The target is a DUF302 domain-containing protein.

Target sequence: MTDLALSTTLTTDFDDAVDRTKAALAAQGFGILTEIDMRATLQAKLGHEMEDYRILGACNPPLAHRAVEVDRQIGLLLPCNVVVRRSRDNAADVVVEAMNPQLMVQVTAEPALQPVAAEATTKLRAAIDSLH

Starting binder sequence: SEKEELRRRFRQLLKLFARIRKILSPEEKADHDEIVSKMEAFFEAVVNGDSQEEQRKKLEKLFDKADPPDSPIFQFMKVKFIIAMFV

A model of the two together, with the target as the first chain:
């Protein structure tokens, strides 16, 4: 049915994967509003050790504007977070993944979001698929 | 206060997570509830001022990929939770 995850795997160094992900998102009109180094944050705050894990808050402004006009509560689901992380199963792999924007339609039960969710999915999938 | 803001953020997330729960299978609902329970335990450790060690142990339980098995929607929930707690 609906694929709720958009994902690809790279065999490259972590910083290269992050840089390439940002470039691929930009090519599809997504700017990065936030960037969180989760490994560094959790290590500093709690002494928690984990794999390289970066969260990119990606926003395509025309699409975000359309979504908010339909349903103001969509802000609970936005921005589209794209995760870049080292695989815990295979240390040579960097995983790039995002939740399918179609989730916004399912969770809100708002069919008016379908056109914007479909366009966002198309663009986000193109960005992620371009990485391998 | 900082604690009051964290409670507000977590209450809003719980509303979102309840809406997500409605679209899950019965098996996924059980996993969802366990994940939310682990989030609640970590949240309480933070607002009660539990030691860094206790907070870390509870966070580690949340990110155990084998119990319950992870999925894209559960990863999405965990990411939203981390952002709310630390950003």
């Amino acid at each position: 049915m609906t694929d709720l995850a958009l994902s690809t795997t790279l065999t490259t160094d972590f910083d290269d994967a992050v840089d390439r992900t940002k470039a691929a998102l930009a090519a599809q009109g997504f700017g990065i509003l936030t960037e969180i180094d989760m490994r560094a944050t959790l290590q500093a705050k709690l002494g928690h050790e984990m794999e390289d894990y970066r969260i990119l808050g990606a926003c395509n402004p025309p699409l975000a504007h359309r979504a908010v006009e339909v349903d103001r509560q969509i802000g609970l689901l936005l921005p589209c977070n794209v995760v870049v992380r080292r695989s815990r199963d295979n240390a040579a792999d960097v995983v790039v993944e995002a939740m399918n924007p179609q989730l916004m339609v399912q969770v809100t039960a708002e069919p008016a979001l379908q056109p914007v969710a479909a366009e966002a999915t198309t663009k986000l999938r193109a960005a992620i698929d371009s990485l391998h | 206060s900082e604690k009051e803001e964290l409670r507000r953020r977590f209450r809003q997330l719980l509303k979102l997570f309840a809406r997500i729960r409605k679209i899950l299978s019965p098996e996924e609902k059980a996993d969802h509830d366990e994940i939310v329970s682990k989030m609640e335990a970590f949240f309480e450790a933070v607002v009660n001022g539990d030691s860094q060690e206790e907070q870390r142990k509870k966070l580690e339980k949340l990110f155990d990929k084998a119990d319950p098995p992870d999925s894209p929607i559960f990863q999405f929930m965990k990411v939203k939770f981390i952002i709310a707690m630390f950003v």

All structures and effects described here are computed, with each predicted complex judged at its interface, and none is measured.

Trial 1 makes Q75E and I83L in the binder's fourth helix, and predicted binding is about the same. Q75 hydrogen-bonds to the target's Y53 and E97. Glutamate keeps the bond to Y53 and forms a salt bridge with target R85, but sits near the like charge of E97, so gain and cost may cancel. L83 keeps the contact with target I36 and adds I55. The starting design remains the incumbent, the best so far.

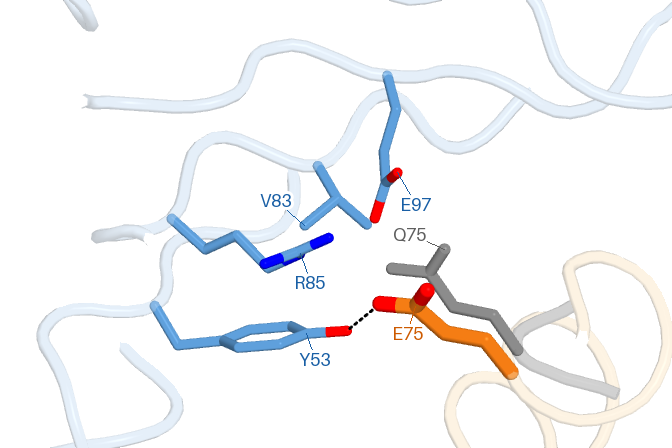
Q75E beside target Y53, R85 and E97, with the old side chain gray, the new one orange and target residues blue. Each close-up shows one of several predicted models, with close polar atoms joined by dashes; a bond that most other predictions lack is treated as absent in the text.

Trial 2 makes I83T alone, and predicted affinity is essentially unchanged. Threonine rests against target I36 as isoleucine does, suggesting that a smaller, more polar side chain can serve here. It is not carried forward.

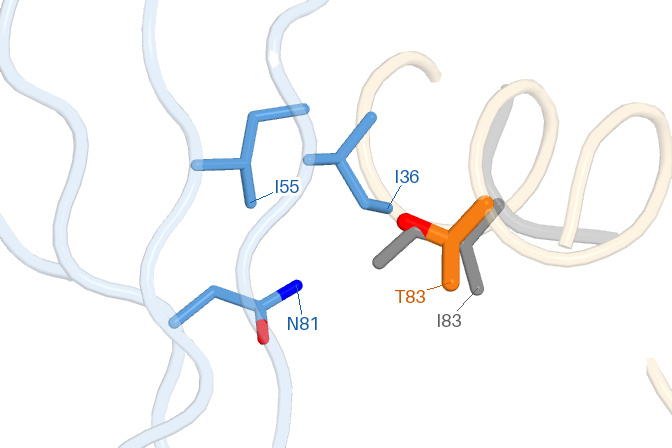
I83T with target I36, I55 and N81.

Trial 3 makes K80A, also in helix 4, and predicted binding is weaker. The lysine lies against target L77 and hydrogen-bonds to the backbone of L76 and L78. Alanine makes no lasting contact, and binder Q75 also loses its bond to target Y53. The position appears to need enough length and polarity to reach a partner.

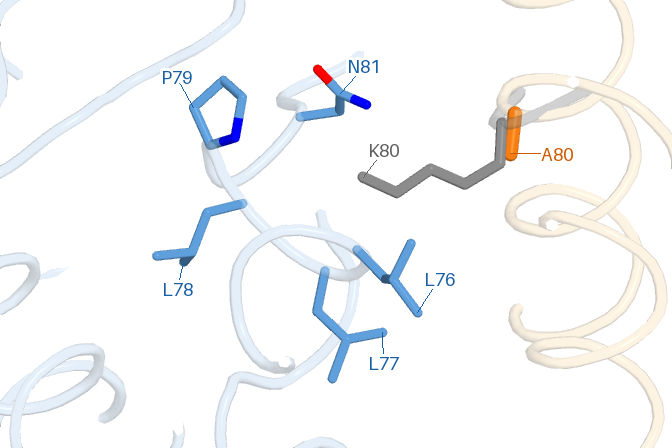
K80A with target L76, L77, L78 and N81.

Trial 4 puts Q52H in helix 3, which is expected to reduce affinity. Both side chains touch target L46, but only glutamine hydrogen-bonds to the backbone of K45. The less flexible histidine probably cannot place a donor there. Binder L59 also loses contact with target L46.

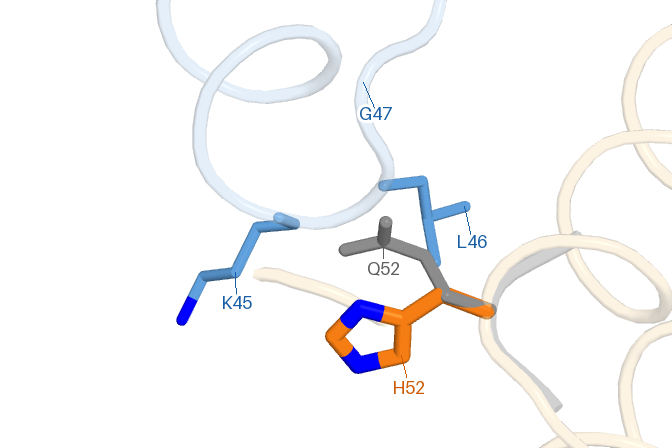
Q52H with target K45, L46 and G47.

Trial 5 combines R56K and E60R in helix 3 with F76E in helix 4, and comes out behind in the prediction. R56 and E60 both rest on target H48, and R56 on L46 too, whereas their replacements only graze the target. F76 lies against the target's hydrophobic L77, M99 and L103. Glutamate keeps M99 and gains a hydrogen bond to N81, but loses both leucines. A charge in this oily patch is a plausible cost, though the substitutions are not tested separately.

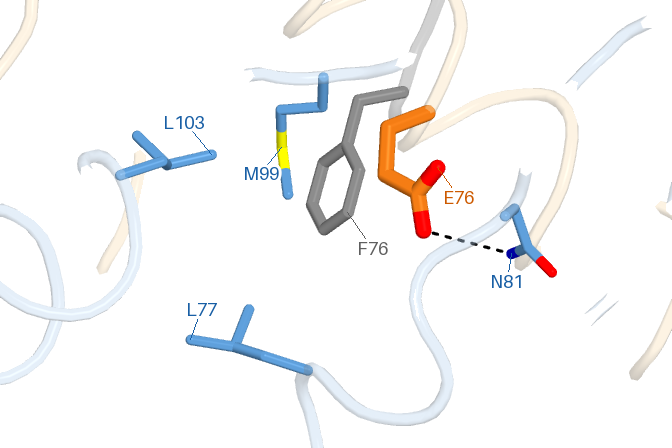
F76E with target L77, N81, M99 and L103.

Trial 6 makes R19Y in helix 1, K65E in helix 3 and F86L in helix 4, and predicted affinity is lower. Tyrosine preserves the arginine's contacts with target Q73 and V107. E65 loses touch with the target, giving up a salt bridge to D89 along with proximity to the like-charged R88. Where F86 covers target T41, L42 and K45, leucine reaches only K45. Either loss could contribute.

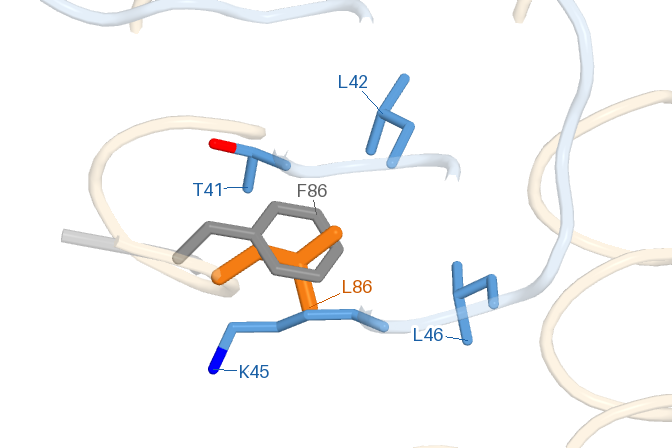
F86L with target T41, L42, K45 and L46.

Trial 7 introduces V79D in helix 4 and is predicted to stabilize the complex. Valine sits against target I55 and N81. Aspartate retains I55 while also contacting Y53 and hydrogen-bonding to it. Although this strand surface is partly hydrophobic, the tyrosine hydroxyl offers a polar partner, which likely rewards a short acceptor. This design becomes the incumbent.

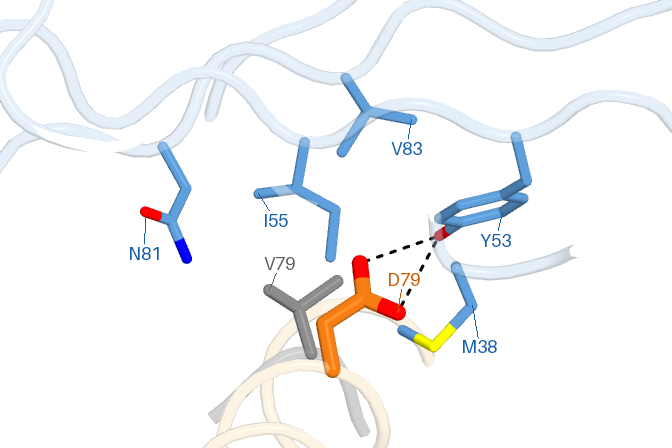
V79D with target Y53, I55 and N81.

Trial 8 combines I20P in helix 1, E60L and D79P, and predicted binding is far weaker. No reliable bound arrangement emerges, so new contacts cannot be read. In the incumbent, I20 and E60 only brush target V107 and H48, while D79 bonds to Y53. Proline cannot make that bond and lacks the backbone hydrogen a helix needs, so two prolines may well disrupt the binder's fold.

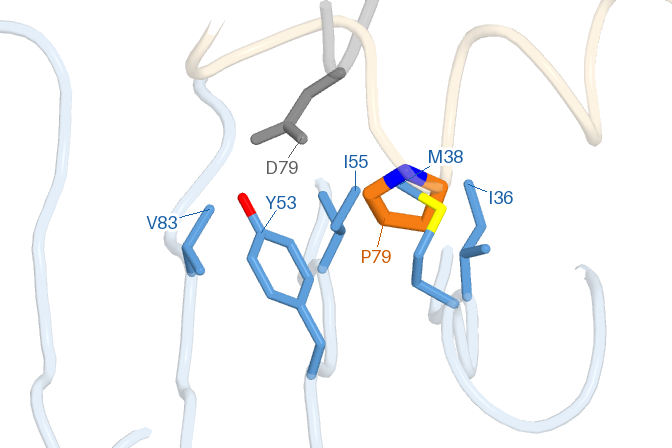
D79P, with the variant laid onto the earlier design's pose, near target Y53 and I55.

Trial 9 pairs S71H, in the loop before helix 4, with F86L, and comes out ahead in the prediction. Serine has no regular contact, and histidine just reaches target L4. The change at 86 narrows contact from target L42, K45 and L46 to L46 alone. Elsewhere, binder E60 gains a hydrogen bond to target H48, I20 settles against V107, and K65 leaves the like-charged R88. These indirect shifts may explain more than the substituted side chains do. Both substitutions enter the incumbent.

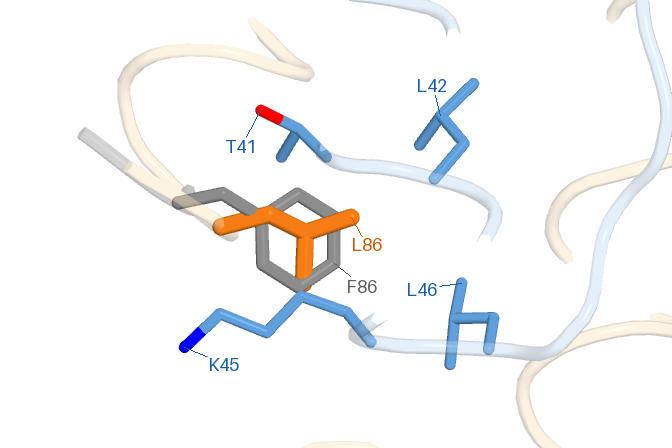
F86L with target L42, K45 and L46.

Trial 10 makes L16Y in helix 1 and L86V, and is predicted to destabilize the complex. Tyrosine keeps the leucine's contacts with target L76 and L77, adds V107 and T108, and bonds to the backbone of Q73, while binder R19 loses its bond to Q73. V86 trades target L46 for L42 and K45, with a backbone hydrogen bond to K45. The richer contacts do not explain the outcome, though valine's poor fit to helices might contribute.

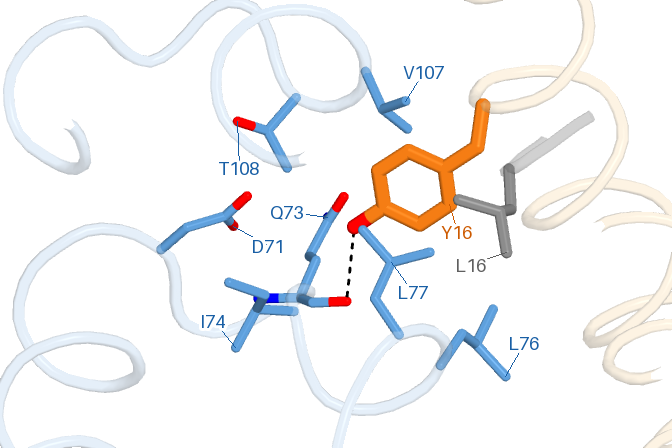
L16Y with target Q73, L76, L77, V107 and T108.

Trial 11 makes H71I and finishes level with the incumbent in the prediction. The light touch on target L4 disappears, as do the contacts of binder P72 and I73 with that residue. Histidine therefore seems dispensable here, although the incumbent keeps it.

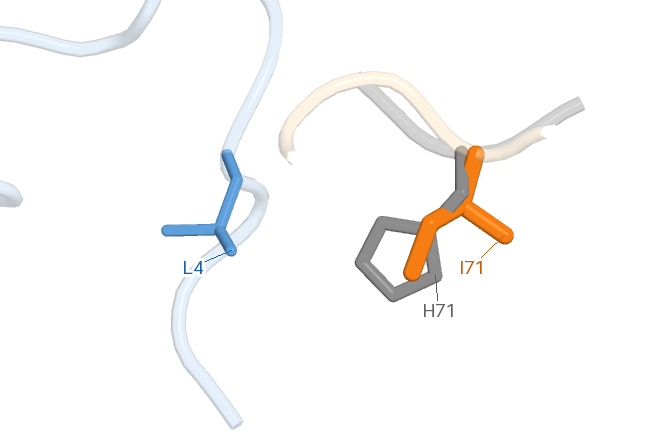
H71I with target L4.

Trial 12 combines L59V and F63M in helix 3 with I83R, and predicted affinity is lower. V59 keeps target L46 and touches H48 but loses L42. Position 63 exchanges a faint contact with target H48 for one with R88. R83 keeps target I36 but swaps I55 for T34. Binder E60 also loses its bond to H48, and K65 approaches the target's positive R85 and R88. Poorer hydrophobic coverage and charge repulsion are both possible causes.

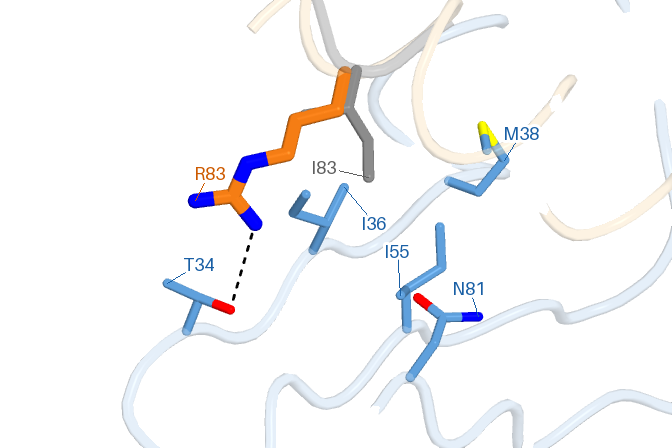
I83R with target T34, I36 and I55.

Trial 13 makes F63M together with K78R and K80Q in helix 4, and is expected to enhance affinity. The flexible methionine settles against target M50, where phenylalanine only skims H48. K78 has no consistent partner, but arginine hydrogen-bonds to target Y53, joining binder Q75 and D79 around that residue. K80 is only loosely engaged in the incumbent, and glutamine bonds to target N81. Each substitution turns a faint or absent contact into a definite one, so none can take sole credit. All three pass into the new incumbent.

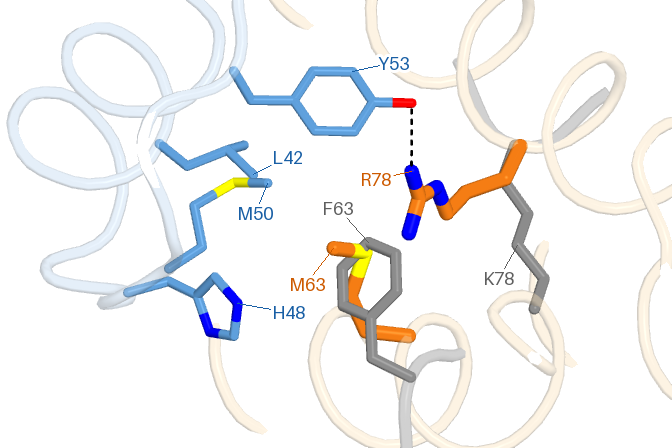
F63M and K78R with target H48, M50 and Y53.

Trial 14 places I73V, Q75F and L86V in helix 4, and comes out behind in the prediction. I73 rests on target L4 and L103, while the shorter valine merely grazes M99. F75 gives up the hydrogen bonds to target Y53 and E97 without finding another contact. V86 does sit more firmly on target L42 and K45 than leucine, which points to the other two positions as likelier costs.

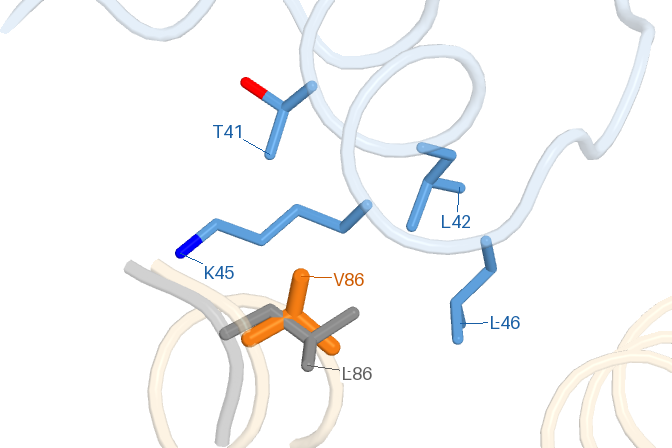
L86V with target L42, K45 and L46.

Trial 15 combines L16S, R56K and E60L, and predicted binding is weaker. S16 touches target L76 instead of L77. K56 stays on target H48 but leaves L46, moving its backbone-directed hydrogen bond to G47. L60 cannot reproduce the glutamate's bond to H48 and hardly meets it. Binder L59 and I82 both lose target L42, suggesting a looser hold on that helix and the loop after it.

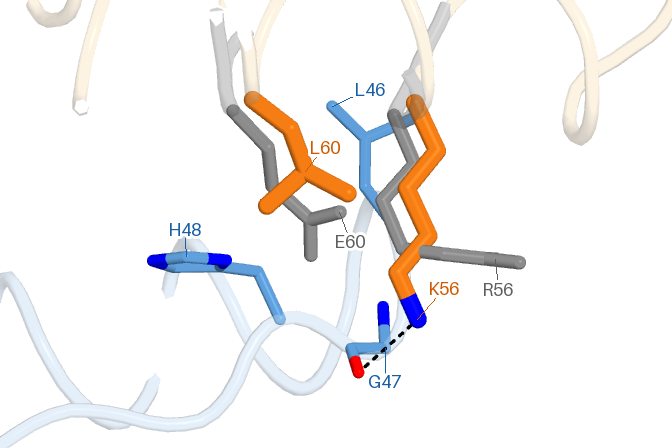
R56K and E60L with target L46, G47 and H48.

Trial 16 reverts one position with D79V, and predicted affinity is lower. Valine keeps target I55 but loses M38 and Y53. The hydrogen bonds from binder R78 to target Y53 and from Q75 to E97 also vanish, as does the salt bridge from D67 to R88. Together with trial 7, this suggests that aspartate both engages Y53 and helps organize its polar neighbors.

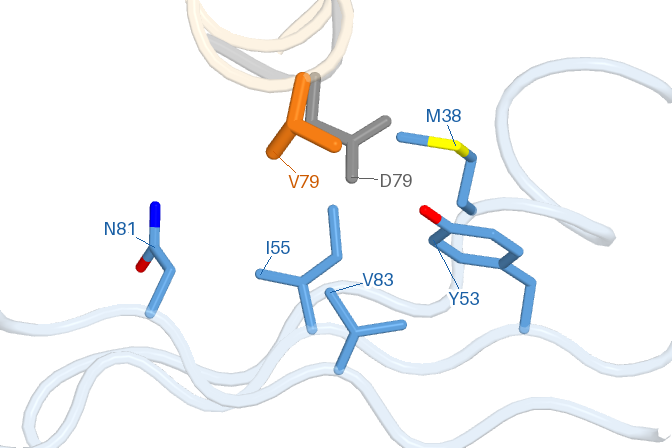
D79V with target M38, Y53 and I55.

The best design is that of trial 13, carrying F63M, S71H, K78R, D79 in place of valine, K80Q and F86L. Its predicted binding is far stronger than that of the start, and its interface is modelled with confidence.

Final binder sequence: SEKEELRRRFRQLLKLFARIRKILSPEEKADHDEIVSKMEAFFEAVVNGDSQEEQRKKLEKLMDKADPPDHPIFQFMRDQFIIAMLV

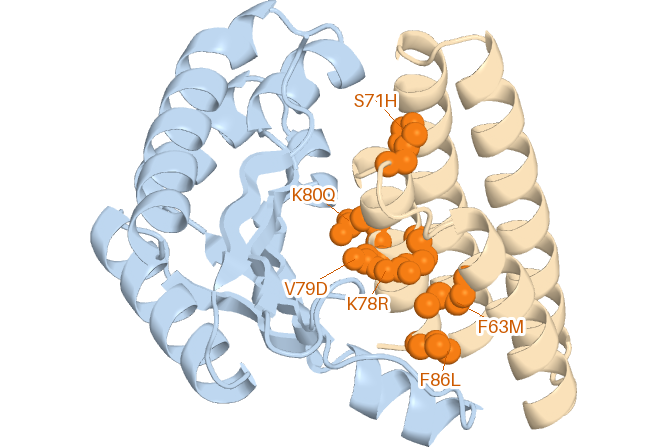
The whole final complex, with the target pale blue, the binder pale orange and side chains that differ from the start as orange spheres.

The predictions favor a binder whose fourth helix presents polar groups to the target's strands. Aspartate at binder position 79, facing target Y53, has the clearest support. Glutamine at 75 and arginine at 78 share that tyrosine, and a polar side chain at 80 can reach N81 or the nearby backbone. Along helix 3, the predictions favor glutamine at 52 for the target's K45 backbone and, on evidence from combined substitutions, arginine at 56 and glutamate at 60 for L46 and H48.

Around these bonds, the favored design places hydrophobic binder residues on hydrophobic target residues: L16 on L77, L59 on L42 and L46, M63 on M50, I73 on L4 and L103, and F76 on M99. Position 71 accepts isoleucine, and 83 accepts threonine. The predictions argue against valine at 79, alanine at 80 and histidine at 52. Less certainly, because they come with other changes, they disfavor prolines within helices, charges at 76 or 83, phenylalanine at 75, and tyrosine or serine at 16.